# Mutating an antibody against a bacterial MoaD/ThiS family protein

The target, a bacterial MoaD/ThiS family protein: MKINVKLFASVRKFSRKDNLEINIKEDSSVKDLLSQIGIPDDEPVLVIVNEYTRGKETLLQDGDTLCLFPIIAGG

The starting antibody Fv: VH: QVQLQESGPGLVKPSETLSLTCTVSGGSISSANWTWIRQPPGKGLEWIGYINSKGKTNYNPSLKSRVTISVDTSKSQFSLKLSSVTAADTAVYYCATNAVLGGVILRWLAVWGHGTTVTVSS VL: DIQMTQSPSSVSASVGDRVTITCRASQGVDLNLAWYQQKPGKAPKLLIYAAKYLQSGVPSRFSGSGSGTDFTLTISSLQPEDFATYYCQQYGGNSYTFGQGTKVEIK

The two are predicted to dock like this:
Amino acid sequence: MKINVKLFASVRKFSRKDNLEINIKEDSSVKDLLSQIGIPDDEPVLVIVNEYTRGKETLLQDGDTLCLFPIIAGG
Amino acid sequence: QVQLQESGPGLVKPSETLSLTCTVSGGSISSANWTWIRQPPGKGLEWIGYINSKGKTNYNPSLKSRVTISVDTSKSQFSLKLSSVTAADTAVYYCATNAVLGGVILRWLAVWGHGTTVTVSS
Amino acid sequence: DIQMTQSPSSVSASVGDRVTITCRASQGVDLNLAWYQQKPGKAPKLLIYAAKYLQSGVPSRFSGSGSGTDFTLTISSLQPEDFATYYCQQYGGNSYTFGQGTKVEIK
């Protein structure tokens, strides 16, 4: 399946491009995609799938748009 | 920085239409979702509805038959009309907008206006 | 339509106490939950977005947890300025809905 990935702000440090089309196995999670593109498991990222906030365990569907933002801690 | 300011009459007679305007500054009105929320005296927050960047509206089902939210992009304003008001519609009315990062609309309400009190009374 | 139920409706606590407020959704909302603080006469202020992340400028004594239907806001050590009403709000559907609020009072 094909996933459209957009990397924002400091998350762009993990890729030469800030917009990617990623081919991945069906029934893959957000976590699986992050591993494939080289984002560490412990990297704190805000995950948006098709406008909605999702956890890294969320299963992706063909044609999904995944937006990744850095976590900006309060205080 | 996006800033929001509510305006409109503070007193509305029963059976009339409540009409409020939110003026948007420091950002583009076409790049976000625009939300109305109200709070009756001593009560909790009640979501009224929003209009998205494409002009599509979503309304609270309990108010839907009486609510119209619209946008005037030339004036950088969005508005609320609530028809057939009663004393139960007395509240502080807030406008609010979502967070936007990198042109992506994030759905939580990051910026609020100051609120305007509307009293429904004879 | 997704109903949000907060518990408790009010809490009375001393400075330094740990305060926990819960919110339950009638349907799963994943991480699409925010927490707001409101002081008398003022607009609500965003505290927590995406169930667990602090908004910029919010003290680290505030934390959020949960996903799906059950969510928690925790104040690890209550301060005098935390006297306020707290609201959860879901944004996982087309409608937004708020919980009924939790008033935190300092003993």

Antibody residues are marked VH or VL and numbered sequentially along each chain; unmarked residues belong to the target. The site combines strands bearing Phe8, Leu46, Ile48, Cys67 and Phe69 with loops that include Glu51 to Arg54 and Ile71. CDR-H3 covers much of the hydrophobic strand surface, CDR-L1 meets Tyr52, Thr53 and Arg54, and CDR-L2 reaches Leu46, Thr53 and Ile71.

Every structure and outcome here is computed, with nothing measured in a lab. Each mutant is built on and compared with the working design, the best so far.

## 1. VH position 102

With VH p.Gly102Phe, is predicted binding tightened or loosened? Seemingly neither. The CDR-H3 glycine only grazes Phe8, while phenylalanine rests against Phe8, Ala9 and Phe69. An aromatic ring suits this greasy patch, yet the extra contact brings no clear gain, and the glycine stays.

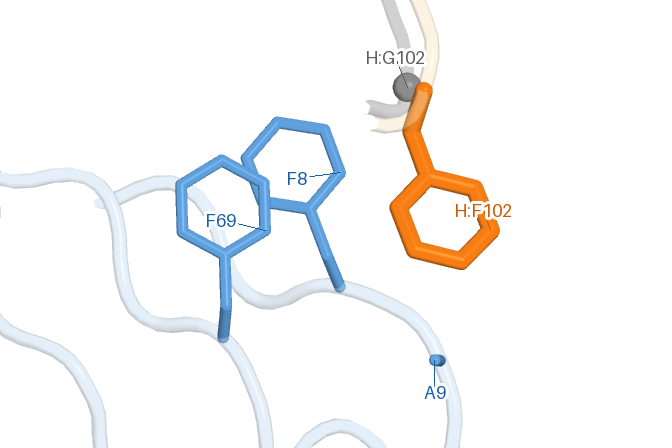
VH p.Gly102Phe beside Phe8, Ala9 and Phe69, with the old side chain gray, the new one orange and target residues blue. Only one of the repeated predictions is pictured each time, with dashes for its possible hydrogen bonds; the discussion ignores those that don't recur across predictions.

## 2. VH position 106 and VL positions 32 and 55

Do VH p.Leu106Ala, VL p.Asn32Asp and VL p.Gln55Glu together tighten or loosen the modelled complex? Neither, so none is kept. In CDR-H3, alanine gives up leucine's packing against Ile48. In CDR-L1, aspartate packs less on Thr53 but keeps the hydrogen bond to its backbone, adds another to that residue and forms a salt bridge with Arg54. VL Tyr91 also gains a hydrogen bond to Thr53, while VL position 55 still just brushes Gly74. Gains and losses may cancel, but these mutations cannot be judged separately.

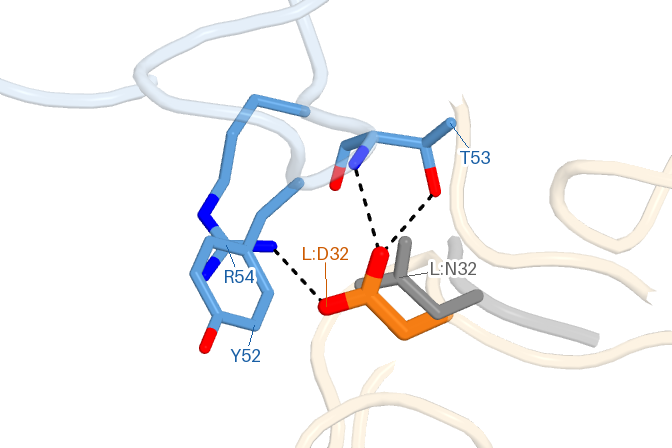
VL p.Asn32Asp with Tyr52, Thr53 and Arg54.

## 3. VH position 56

Does VH p.Lys56Arg increase or decrease predicted binding? It leaves it about unchanged. Neither side chain at this CDR-H2 position makes lasting contact with the target, and both are positive, so lysine remains.

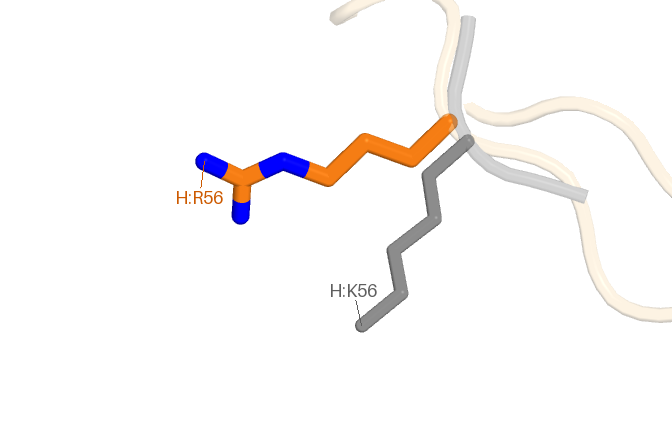
VH p.Lys56Arg, with no target residue close enough to draw.

## 4. VL position 54

With VL p.Leu54Glu, is binding expected to tighten or loosen? Apparently neither. The CDR-L2 leucine skims Ile72, Ala73 and Gly74, and glutamate skims Ile72 and Gly74. There is little packing to lose and no charged partner among them. Leucine is retained.

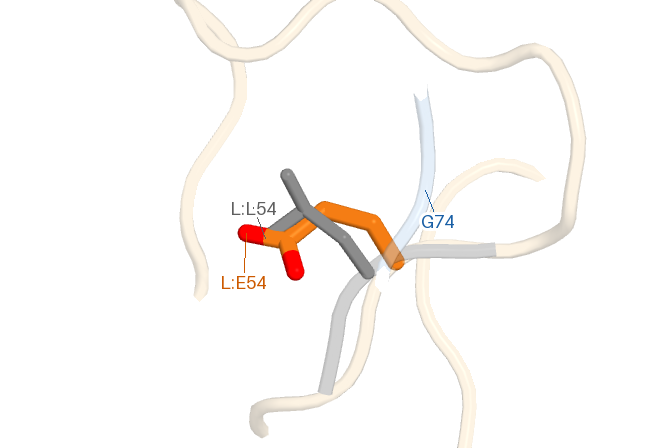
VL p.Leu54Glu near Gly74.

## 5. VL position 93

Does VL p.Gly93Ser tighten or loosen the modelled complex? It tightens it, and serine enters the working design. Both residues make only glancing contact with Tyr52, so the contacts do not explain the gain. Replacing a flexible glycine may steady CDR-L3.

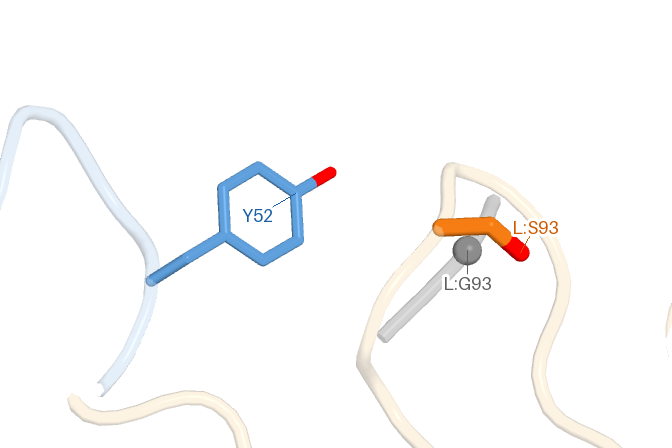
VL p.Gly93Ser near Tyr52.

## 6. VL position 93 again

What does VL p.Ser93Met do to predicted binding? Very little. Despite its length, methionine touches Tyr52 as lightly as serine does. That fits the idea that having a side chain here matters more than which one. Serine stays.

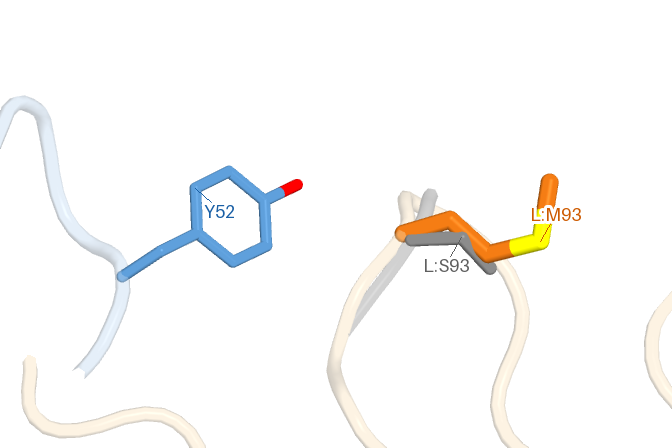
VL p.Ser93Met near Tyr52.

## 7. VH position 33

With VH p.Asn33Tyr, is predicted binding tighter or looser? Neither, by the look of it. The CDR-H1 asparagine has no steady contact, whereas tyrosine reaches far enough to hydrogen bond with Glu51. VH Ile105 also settles against Glu51, and VL Asp30 gains hydrogen bonds to Thr58 and the Gly55 backbone. The new bonds may only repay the cost of displacing water, and the mutation is dropped.

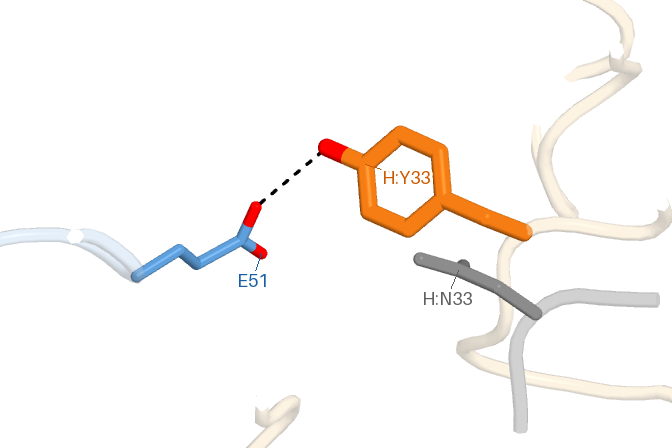
VH p.Asn33Tyr with Glu51.

## 8. VL position 50

Does VL p.Ala50Thr tighten or loosen the modelled complex? It loosens it, so alanine stays. In the working design this CDR-L2 alanine lightly touches Leu46 and Thr53. Threonine presses against Thr53, but VH Leu106 loses its packing on Phe69, and VH Arg107 its packing on Glu51. The branched side chain probably nudges the target away from CDR-H3.

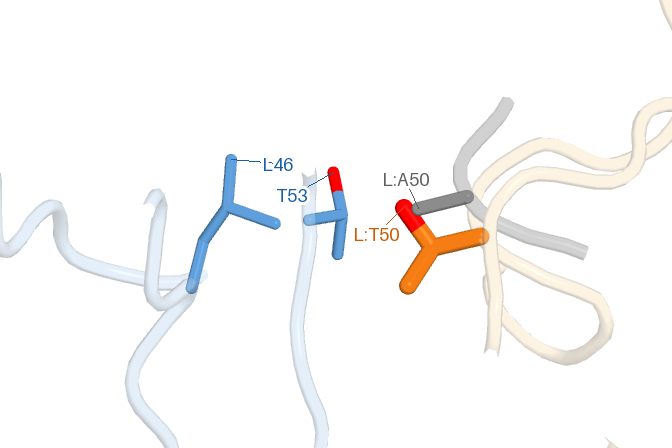
VL p.Ala50Thr with Leu46 and Thr53.

## 9. VL position 94

Does VL p.Asn94Tyr raise or lower predicted binding? It makes no clear difference. Like the asparagine, the ring stays at the fringe of Tyr52, so this CDR-L3 mutation adds bulk without real packing. It is not carried forward.

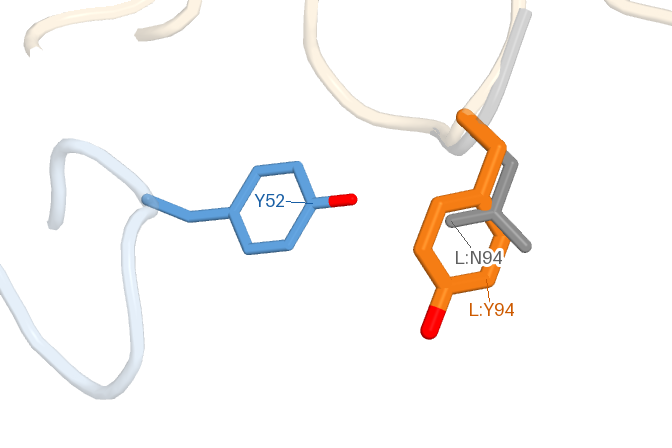
VL p.Asn94Tyr near Tyr52.

## 10. VL position 53

With VL p.Tyr53Ile, is binding predicted to tighten or loosen? To tighten, and the working design takes the isoleucine. Just before the mutation, this CDR-L2 tyrosine packs only against Ile71; isoleucine meets both Leu46 and Ile71. An aliphatic side chain suits those neighbours, though shedding the bulky ring may be what counts.

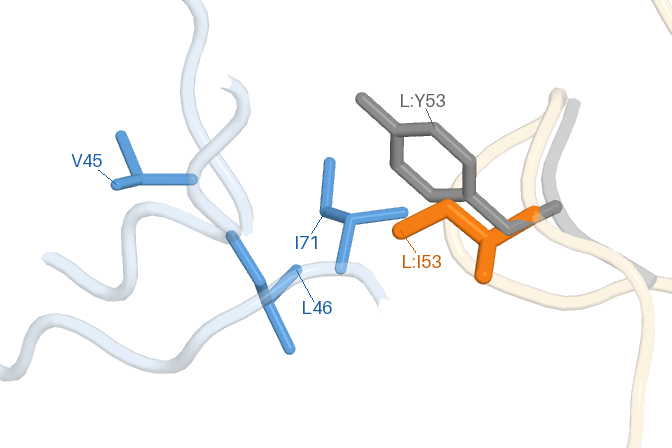
VL p.Tyr53Ile with Val45, Leu46 and Ile71.

## 11. VH position 55 and VL positions 53 and 94

Do VH p.Gly55Arg, VL p.Ile53Gly and VL p.Asn94Pro together tighten or loosen the modelled complex? They tighten it, and all three join the working design. VH position 55, in CDR-H2, has no steady contact before or after, and VL Pro94 merely grazes Tyr52, as asparagine did. VL Gly53 surrenders the packing on Leu46 and Ile71, only brushing Ile71 and Ile72.

Around them, VL Tyr49 now lies against Ile71, VL Leu54 forms a backbone-to-backbone hydrogen bond with Ile72, and VL Asp30 bonds to the target's Gly55 backbone. VH Arg107 loses a salt bridge with Glu51. Less bulk at VL position 53 may let the target's tail come closer, but no single mutation can be credited.

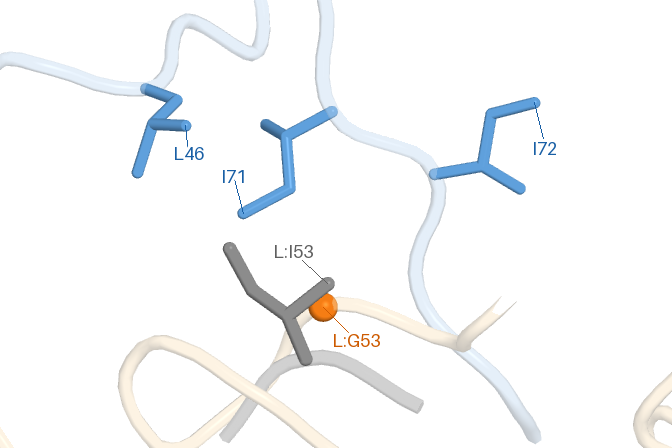
VL p.Ile53Gly with Leu46, Ile71 and Ile72.

## 12. VH position 101

How does VH p.Leu101Tyr affect predicted binding? Hardly at all. Both side chains lie against Phe69, and the mutant adds packing there from VH Leu106. Either hydrophobic shape seems to serve at this CDR-H3 position, and leucine is kept.

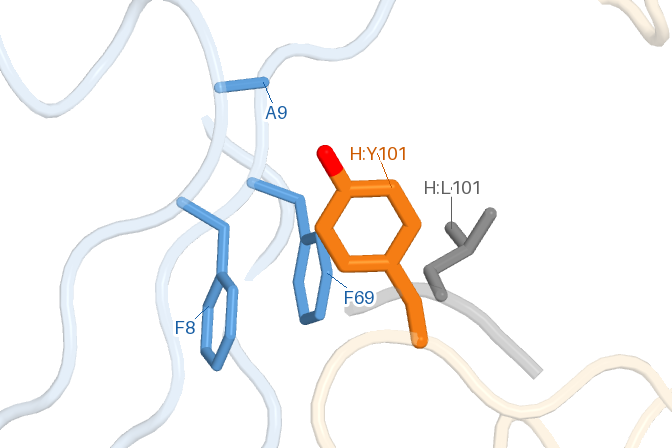
VH p.Leu101Tyr with Phe8, Ala9 and Phe69.

## 13. VL position 92

With VL p.Gly92Val, is predicted binding tightened or loosened? Loosened, it seems, and glycine remains. Valine turns a faint touch on Tyr52 into real packing, so the contacts alone do not explain the loss. CDR-L3 may need the space or backbone freedom that glycine gives here.

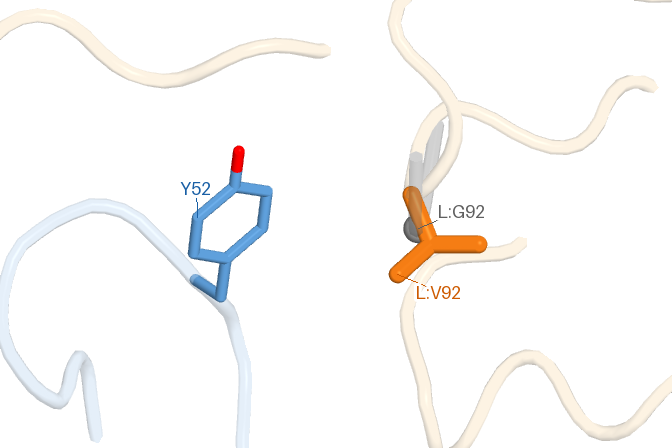
VL p.Gly92Val with Tyr52.

## 14. VL position 93 revisited

Does VL p.Ser93Val tighten or loosen the modelled complex? Neither, and serine holds its place. Valine also just skims Tyr52. With serine, methionine and valine faring alike, the earlier gain plausibly comes from losing glycine.

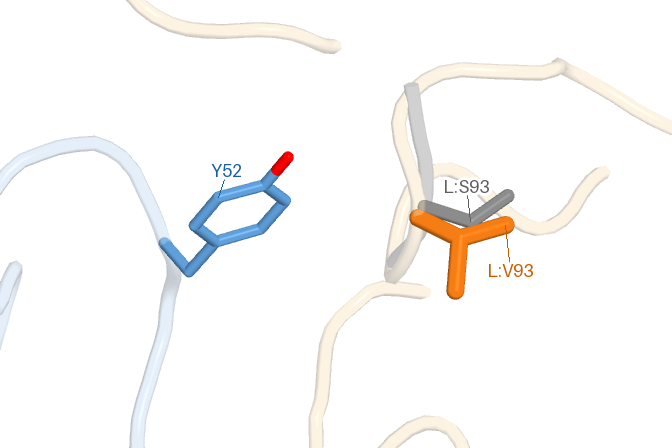
VL p.Ser93Val near Tyr52.

## 15. VH position 107

Does VH p.Arg107Tyr increase or decrease predicted binding? It decreases it, so arginine stays. Both residues pack against Glu51 and Tyr52, and tyrosine even adds a hydrogen bond to Glu51. Although the working design lacks the earlier salt bridge, a flexible, positive CDR-H3 side chain may still suit this acidic neighbour better than a rigid, neutral ring.

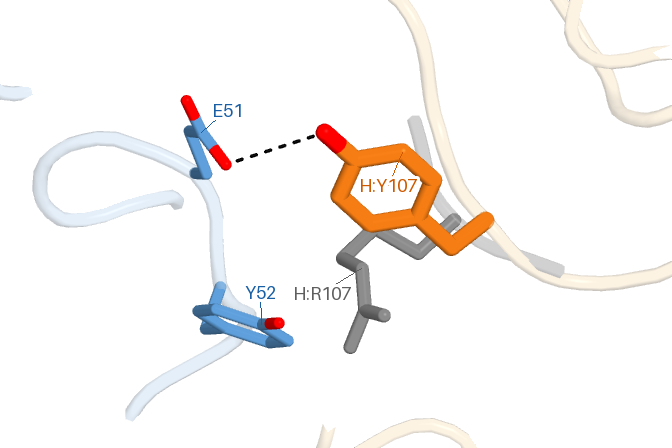
VH p.Arg107Tyr with Glu51 and Tyr52.

## 16. VL position 50 again

With VL p.Ala50Val, is binding expected to tighten or loosen? To loosen sharply, and the mutation is discarded. Alanine sits lightly against Leu46, Thr53 and Ile71. Valine packs on Leu46 and Thr53, while VH Leu106 loses its hold on Ile48. As with threonine, a branched residue here seems to act as a wedge that costs CDR-H3 contact.

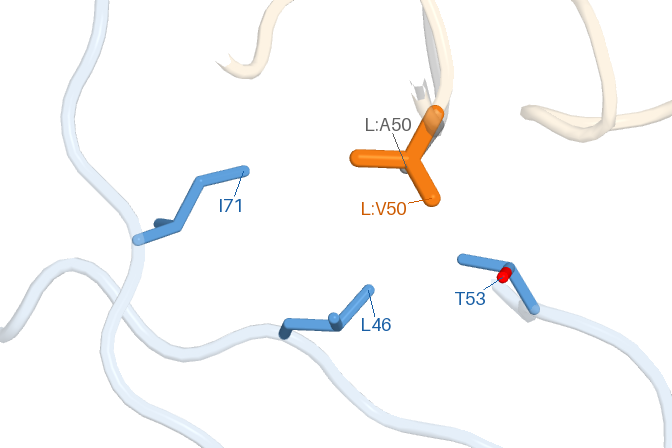
VL p.Ala50Val with Leu46, Thr53 and Ile71.

## The resulting design

The best design overall is mutant 11: VH: QVQLQESGPGLVKPSETLSLTCTVSGGSISSANWTWIRQPPGKGLEWIGYINSKRKTNYNPSLKSRVTISVDTSKSQFSLKLSSVTAADTAVYYCATNAVLGGVILRWLAVWGHGTTVTVSS VL: DIQMTQSPSSVSASVGDRVTITCRASQGVDLNLAWYQQKPGKAPKLLIYAAKGLQSGVPSRFSGSGSGTDFTLTISSLQPEDFATYYCQQYGSPSYTFGQGTKVEIK

Relative to the start, it carries VH p.Gly55Arg and VL p.Tyr53Gly, p.Gly93Ser and p.Asn94Pro. Its predicted binding is far better, and the interface is modelled with confidence.

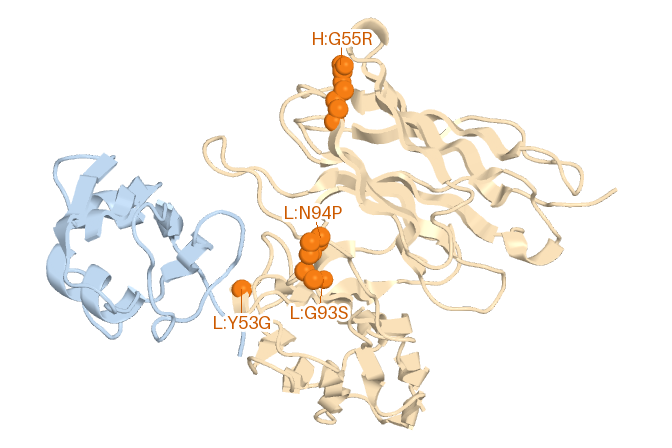
The whole final complex, with the target pale blue, the antibody pale orange and side chains that differ from the start as orange spheres.

## What this target wants

The predictions favor hydrophobic CDR-H3 side chains over the strands: VH Leu101 on Phe69, VH Val104 on Phe8, Cys67 and Phe69, and VH Leu106 on Ile48. At the polar loop, they favor VH Arg107 beside Glu51 and Tyr52. CDR-L1 supplies an acid, VL Asp30, for Arg54 (though it also sits near the like-charged Glu57), packing from VL Leu31, and hydrogen bonds from VL Asn32 to Thr53.

Along the target's tail, the favored design has no ring at VL position 53. VL Tyr49 and VL Lys52 rest on Ile71, VL Ser63 lies against Gly74, and the backbones of VL Leu54 and VL Ser60 hydrogen bond to those of Ile72 and Gly75.

The predictions also favor a small alanine at VL position 50, glycine at VL position 92 and a residue other than glycine at VL position 93. Avoid branched side chains at VL positions 50 and 92, and tyrosine in place of VH Arg107: each adds local contact yet weakens predicted binding.